The target is the molybdopterin synthase sulfur carrier subunit from Bacillales.

Target sequence: MINVLLFAGIREKAGRDTIRCERKGITVGELKLWLAETYPELADDMKRVMIAVNEEFADDSTVLKDGDQVAVIPPVSGG

Starting nanobody, numbered sequentially along the chain: QVQLQESGGGLVQAGGSLRLSCAASGNKLSIGVMGWYRQAPGKEREFVAAILRSGSAEYADSVKGRFTISRDNAKNTVYLQMNSLKPEDTAVYYCASIINGYWGQGTQVTVSS

Predicted starting complex, target first:
Amino acid sequence: MINVLLFAGIREKAGRDTIRCERKGITVGELKLWLAETYPELADDMKRVMIAVNEEFADDSTVLKDGDQVAVIPPVSGG
Amino acid sequence: QVQLQESGGGLVQAGGSLRLSCAASGNKLSIGVMGWYRQAPGKEREFVAAILRSGSAEYADSVKGRFTISRDNAKNTVYLQMNSLKPEDTAVYYCASIINGYWGQGTQVTVSS
């Protein structure tokens, strides 16, 4: 199980602080696609977010493992 | 009351360096992700760099290899070391608490050709 942590505007759009993903052996990029598909309200945000895995910035090729904590870090809302 | 105060901006020749500082008053940087953004005249604010509490950093492609973000958690201060500056780096630079959405007032950086 992968724990996805949401913050700020993304948390507000999703109406929750966390999302639980039970997929195994997926990459960060694949997780973003799954989030965009499963939660269409987040789809545009997934194009612009930074991802941290266990307190470390990660790129799309990073492979996720069971128990990983994934933070979806939004861009700062701007004018 | 939480405030972010940028400093260190100014006028510099192309190829030069500046170091920006962002001090947080009444706040601990342990609460989240800190970053630097910039806005040139007539353009939207754009991402420059971010740093996690762990010290892990991310950069916009246009500044990789030239800029370095760092933090001193004991001083509640985030830094942006800007080397090899180019005229296209000219902008107002803003410090941000990304998770909380707080912004500083900005500091002007002007790079002359």

All structures and binding effects described here are computed, and none has been measured.

The first variant combines binder substitutions A50->R, E58->M and I99->V. A50 and E58 in CDR2 touch target F57, with A50 also reaching target M50, while I99 in CDR3 touches target F7. The combination is predicted to be harmful, and the starting nanobody remains the working design. No reliable complex emerges, though arginine may be too large for the alanine site.

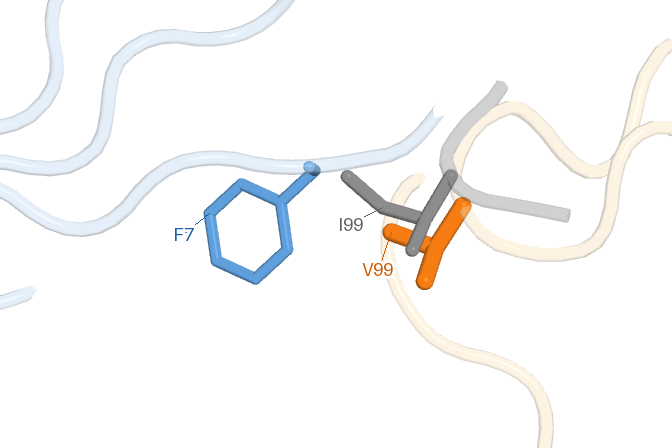
I99->V near target F7, overlaid on the earlier pose, with the old side chain gray, the new one orange and the target blue. These views use one predicted model apiece and draw its polar contacts as dashes; the description keeps to bonds found in a majority of the models.

A57->P changes a CDR2 residue that only grazes target F57. This variant is predicted to bind worse. Its placement is uncertain, but proline may distort the adjacent backbone, where binder S56 meets the target.

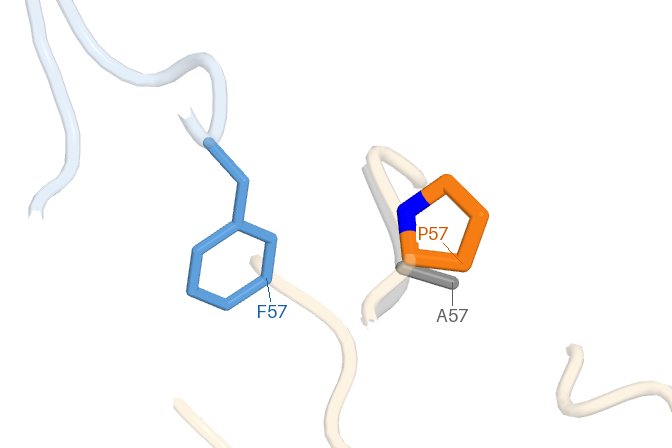
A57->P beside target F57.

R53->K, S54->A and S56->A alter CDR2. R53 has no steady contact, S54 hydrogen-bonds to the backbone of target E55, and S56 rests on target E56 while bonding to the F57 backbone. Together they are expected to reduce affinity. The binding mode is unresolved, and losing both serine hydroxyls is a plausible cause.

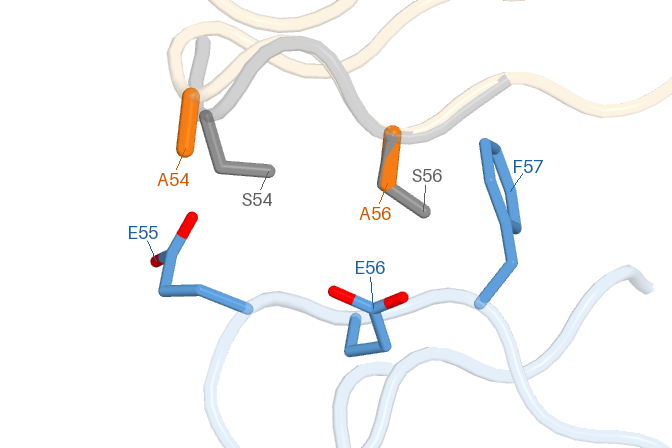
S54->A and S56->A with target E55, E56 and F57, overlaid on the earlier pose.

S54->M replaces only the serine bonded to target E55. It is predicted to be harmful. The model finds no dependable arrangement, but the result suggests that this site suits a small hydrogen-bonding side chain.

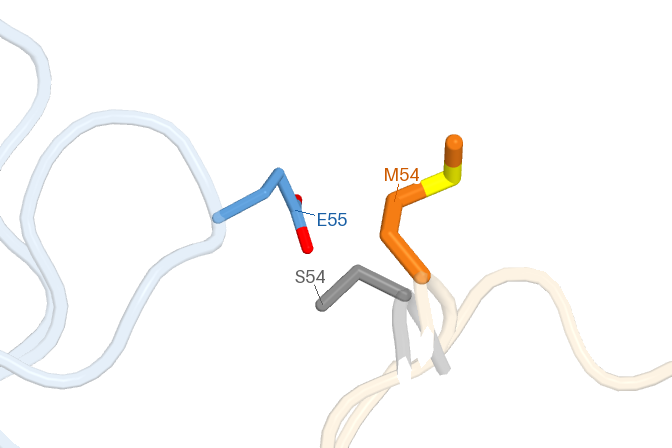
S54->M beside target E55.

Next come A50->S, L52->N and I98->L. Binder A50 touches target M50 and F57, L52 in CDR2 lies across target E55, E56 and F57, and I98 in CDR3 meets target V76. The variant is predicted to bind worse. Its contacts cannot be assigned, although two polar replacements might weaken packing around target F57.

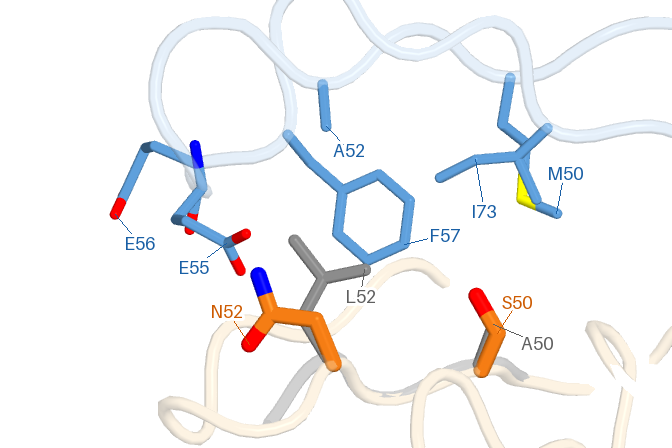
L52->N and A50->S near target M50 and E55 to F57, overlaid on the earlier pose.

V33->T, S54->E and I99->P span all three CDRs, at residues contacting target I73, E55 and F7, respectively. This set is expected to reduce affinity. Without a trustworthy complex, charge repulsion from target E55, added polarity near target I73 and a constrained CDR3 all remain possible explanations.

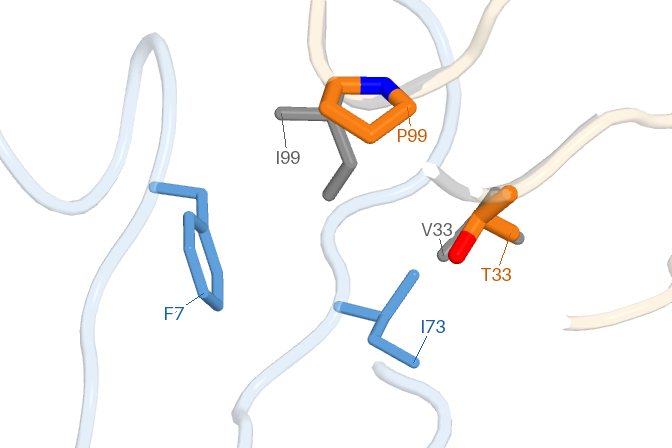
I99->P and V33->T with target F7 and I73, overlaid on the earlier pose.

L52->H changes the leucine spanning target E55 to F57. On its own, it is predicted to be harmful. The interface is poorly defined, but a flat, polar ring probably fits this surface less well than an aliphatic side chain.

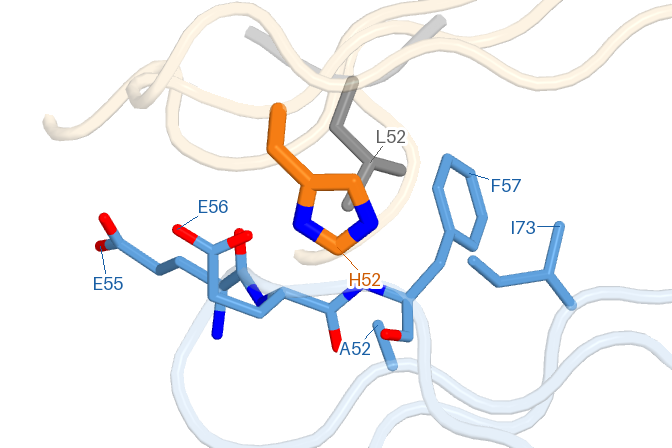
L52->H near target E55, E56 and F57.

S54->R, S56->H and A57->V replace the serines bonded to target E55 and F57 and the alanine grazing target F57. The resulting nanobody is predicted to bind worse. It has no settled position on the target, perhaps because larger side chains cannot reproduce the serines' close approach to the backbone.

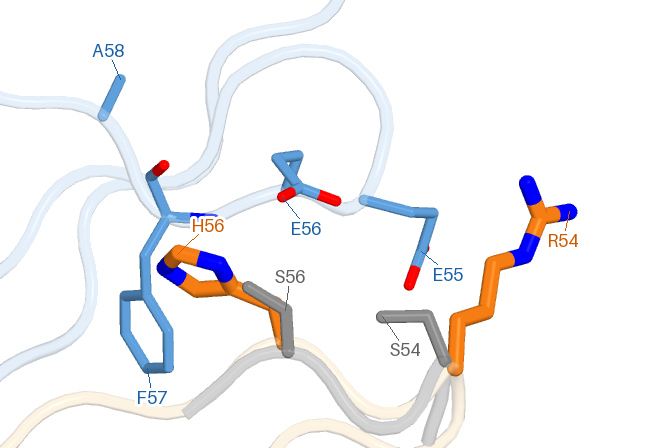
S56->H and S54->R with target E55 to A58, overlaid on the earlier pose.

L52->F and S56->N alter residues lying against target E56 and F57, while I99->G alters a contact with target F7. The three are expected to reduce affinity. The geometry is uncertain, leaving both CDR2 crowding and lost CDR3 packing as possibilities.

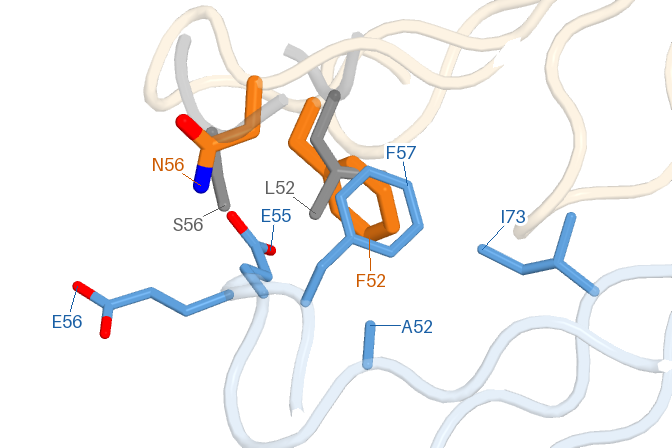
L52->F and S56->N near target E55, E56 and F57.

L52->I, I98->L and I99->L exchange isomers at the contacts with target E55 to F57, V76 and F7, respectively. The exchange is predicted to be harmful. All three remain hydrophobic, and no reliable structure is available to explain the result.

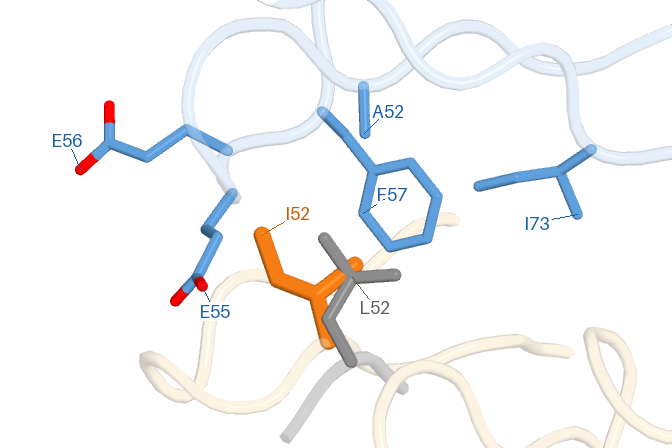
L52->I near target E55, E56 and F57.

V33->L, I98->T and I99->V modify residues touching target I73, V76 and F7, respectively. This variant is predicted to be harmless, with no clear gain, and is not carried forward. L33 and V99 keep their partners, T98 trades packing on target V76 for a hydrogen bond to the target P74 backbone, and binder A50 loses target M50. These changes may offset one another.

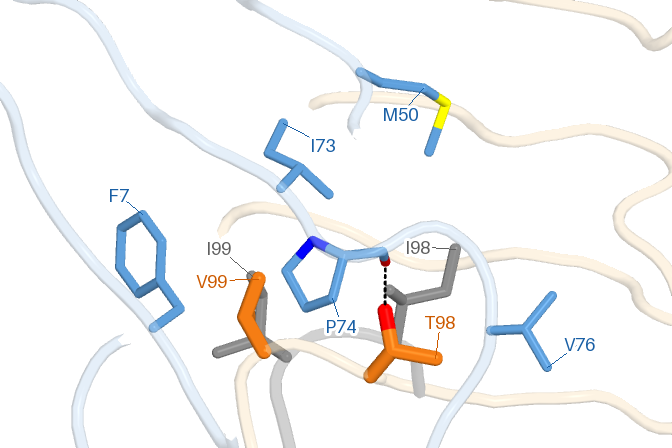
I98->T and I99->V with target F7, P74 and V76.

R53->L, S56->T and I99->F affect, in order, a residue without steady contacts, the serine against target E56 and F57, and the isoleucine against target F7. They are expected to reduce affinity. Added bulk at either contact could be responsible, but the complex is too uncertain to tell.

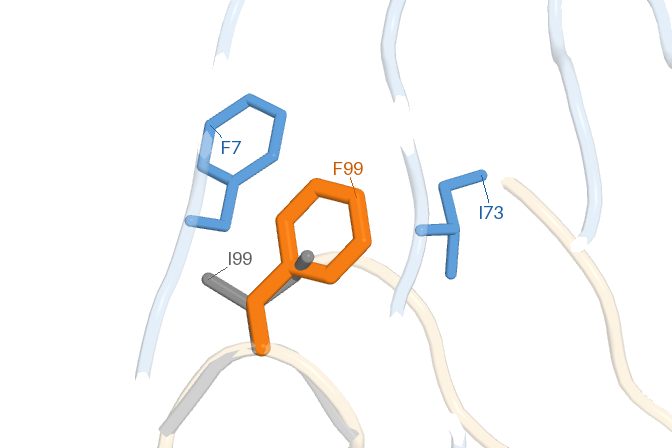
I99->F with target F7 and I73, overlaid on the earlier pose.

The next variant carries L29->E, E58->K and I98->L. L29 in CDR1 has no steady partner, E58 touches target F57, and I98 touches target V76. It is predicted to bind better and becomes the working design. K58 now reaches target M50 as well as F57, L98 spans target M50, I73 and V76, and E29 makes no steady contact. Broader packing may help, as may a positive charge near target E55 and E56, but no substitution is isolated.

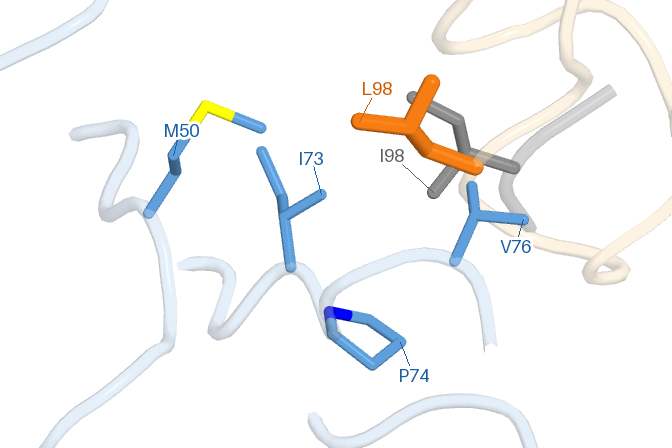
I98->L among target M50, I73, P74 and V76.

V33->I, S56->L and A57->V enlarge the residue against target I73 and two residues beside target F57. The combination is predicted to be very harmful. No credible complex is obtained. Loss of the S56 hydroxyl is a likely contributor, since every variant replacing that serine is predicted to bind worse.

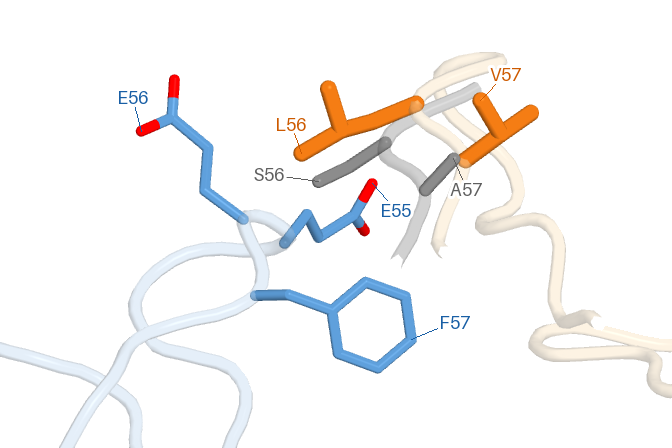
S56->L and A57->V with target E55, E56 and F57.

I99->V, now alone, shortens the side chain against target F7. It is expected to enhance affinity and enters the working design. V99 keeps that contact and adds a backbone-to-backbone hydrogen bond with target A8. Binder L52 and S54 gain packing on target A52 and E55, respectively, while binder A96 loses target V76. Valine may let the loop settle closer in this background.

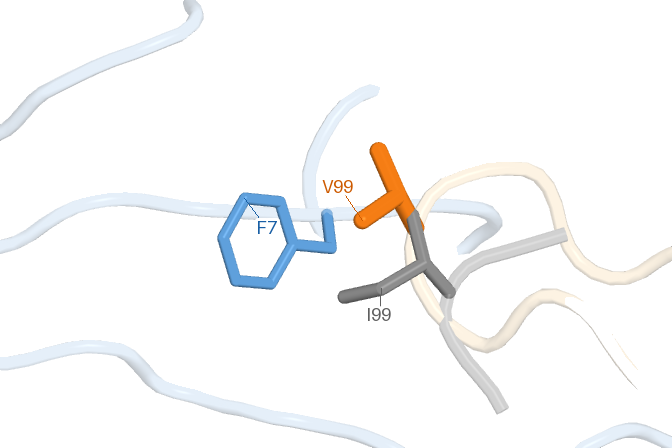
I99->V beside target F7.

V99->L, N100->V and G101->E change consecutive CDR3 residues. V99 contacts target F7 and A8, N100 grazes target A8, and G101 grazes target A8 and V76. The set is predicted to be helpful and is carried forward. L99 gives up the backbone bond but bridges target F7 and I73, while V100 remains peripheral. E101 lies against target A8 and P74 and hydrogen-bonds to the target G9 backbone. Binder E29 gains target F7, and binder L52 loses target A52. The wider CDR3 contact probably outweighs the losses.

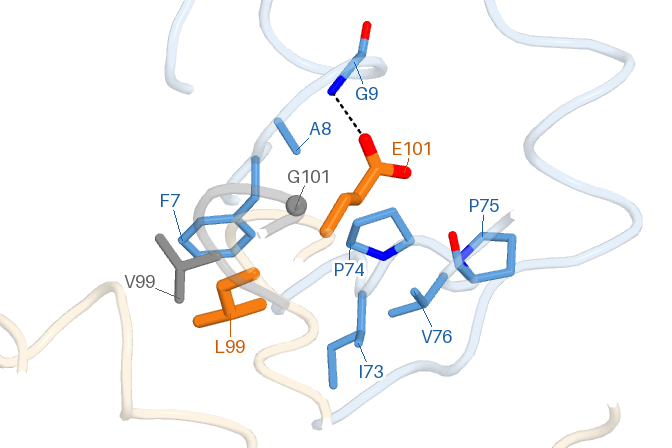
V99->L and G101->E with target F7, A8, G9, I73 and P74.

S54->V, L99->M and E101->Y replace the residues bonded to target E55 and G9 and the leucine bridging target F7 and I73. This variant is predicted to bind far worse. V54 still touches target E55 and Y101 rests on target A8 and V76, but both hydrogen bonds disappear. M99 keeps only target F7, which binder E29 no longer reaches. Nonpolar contact apparently cannot make up for these combined losses.

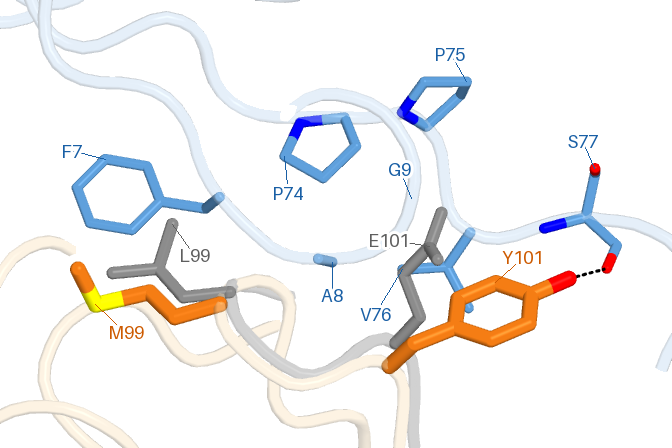
E101->Y and L99->M near target F7, A8, G9 and V76.

S30->A, L52->I and A57->T alter a CDR1 residue without steady contacts, the leucine across target E55 to F57, and the alanine grazing target F57. They are expected to enhance affinity and are retained. Each position's contacts are essentially unchanged and do not explain the gain. The working design now holds I52, L98 and L99, a trio predicted to be harmful in the starting nanobody, so their effect appears to depend on context.

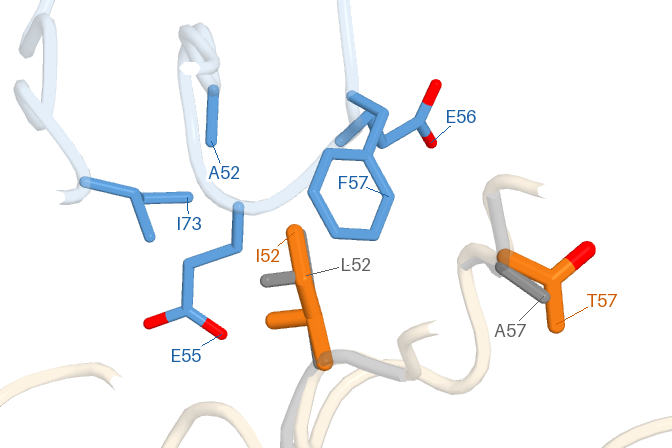
L52->I and A57->T near target E55, E56 and F57.

This last working design is the best overall and is predicted to bind far better than the start, with a confidently modelled interface. It carries L29->E, S30->A, L52->I, A57->T, E58->K, I98->L, I99->L, N100->V and G101->E.

Final sequence: QVQLQESGGGLVQAGGSLRLSCAASGNKEAIGVMGWYRQAPGKEREFVAAIIRSGSTKYADSVKGRFTISRDNAKNTVYLQMNSLKPEDTAVYYCASLLVEYWGQGTQVTVSS

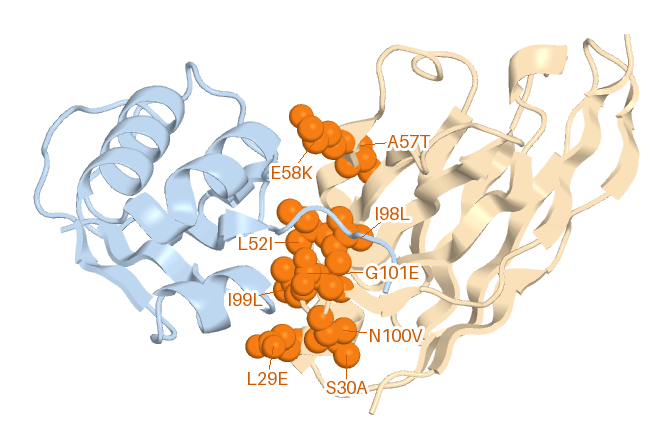
The final complex, with the target pale blue, the binder pale orange and side chains that differ from the start as orange spheres.

The predictions favor a binder that covers this target's hydrophobic residues and hydrogen-bonds to its exposed backbone. Along target E55 to F57, they favor serines at binder positions 54 and 56, leucine or isoleucine at 52, alanine at 50 and lysine at 58. Target F7, I73 and V76 suit aliphatic side chains at binder 33, 98 and 99. Binder E101 bonds to the target G9 backbone, and in the final model binder E29 touches target F7 and forms a salt bridge with target R11, although neither glutamate is tested alone. The unvaried framework completes the interface, with F47 on target M50, Y37 touching and bonding to target V76, and W103 along target V76 to G78.

The predictions most clearly disfavor methionine at binder 54, histidine at 52 and proline at 57. Evidence from combined substitutions also argues against other replacements of either serine, and against exchanging E101 for an aromatic residue.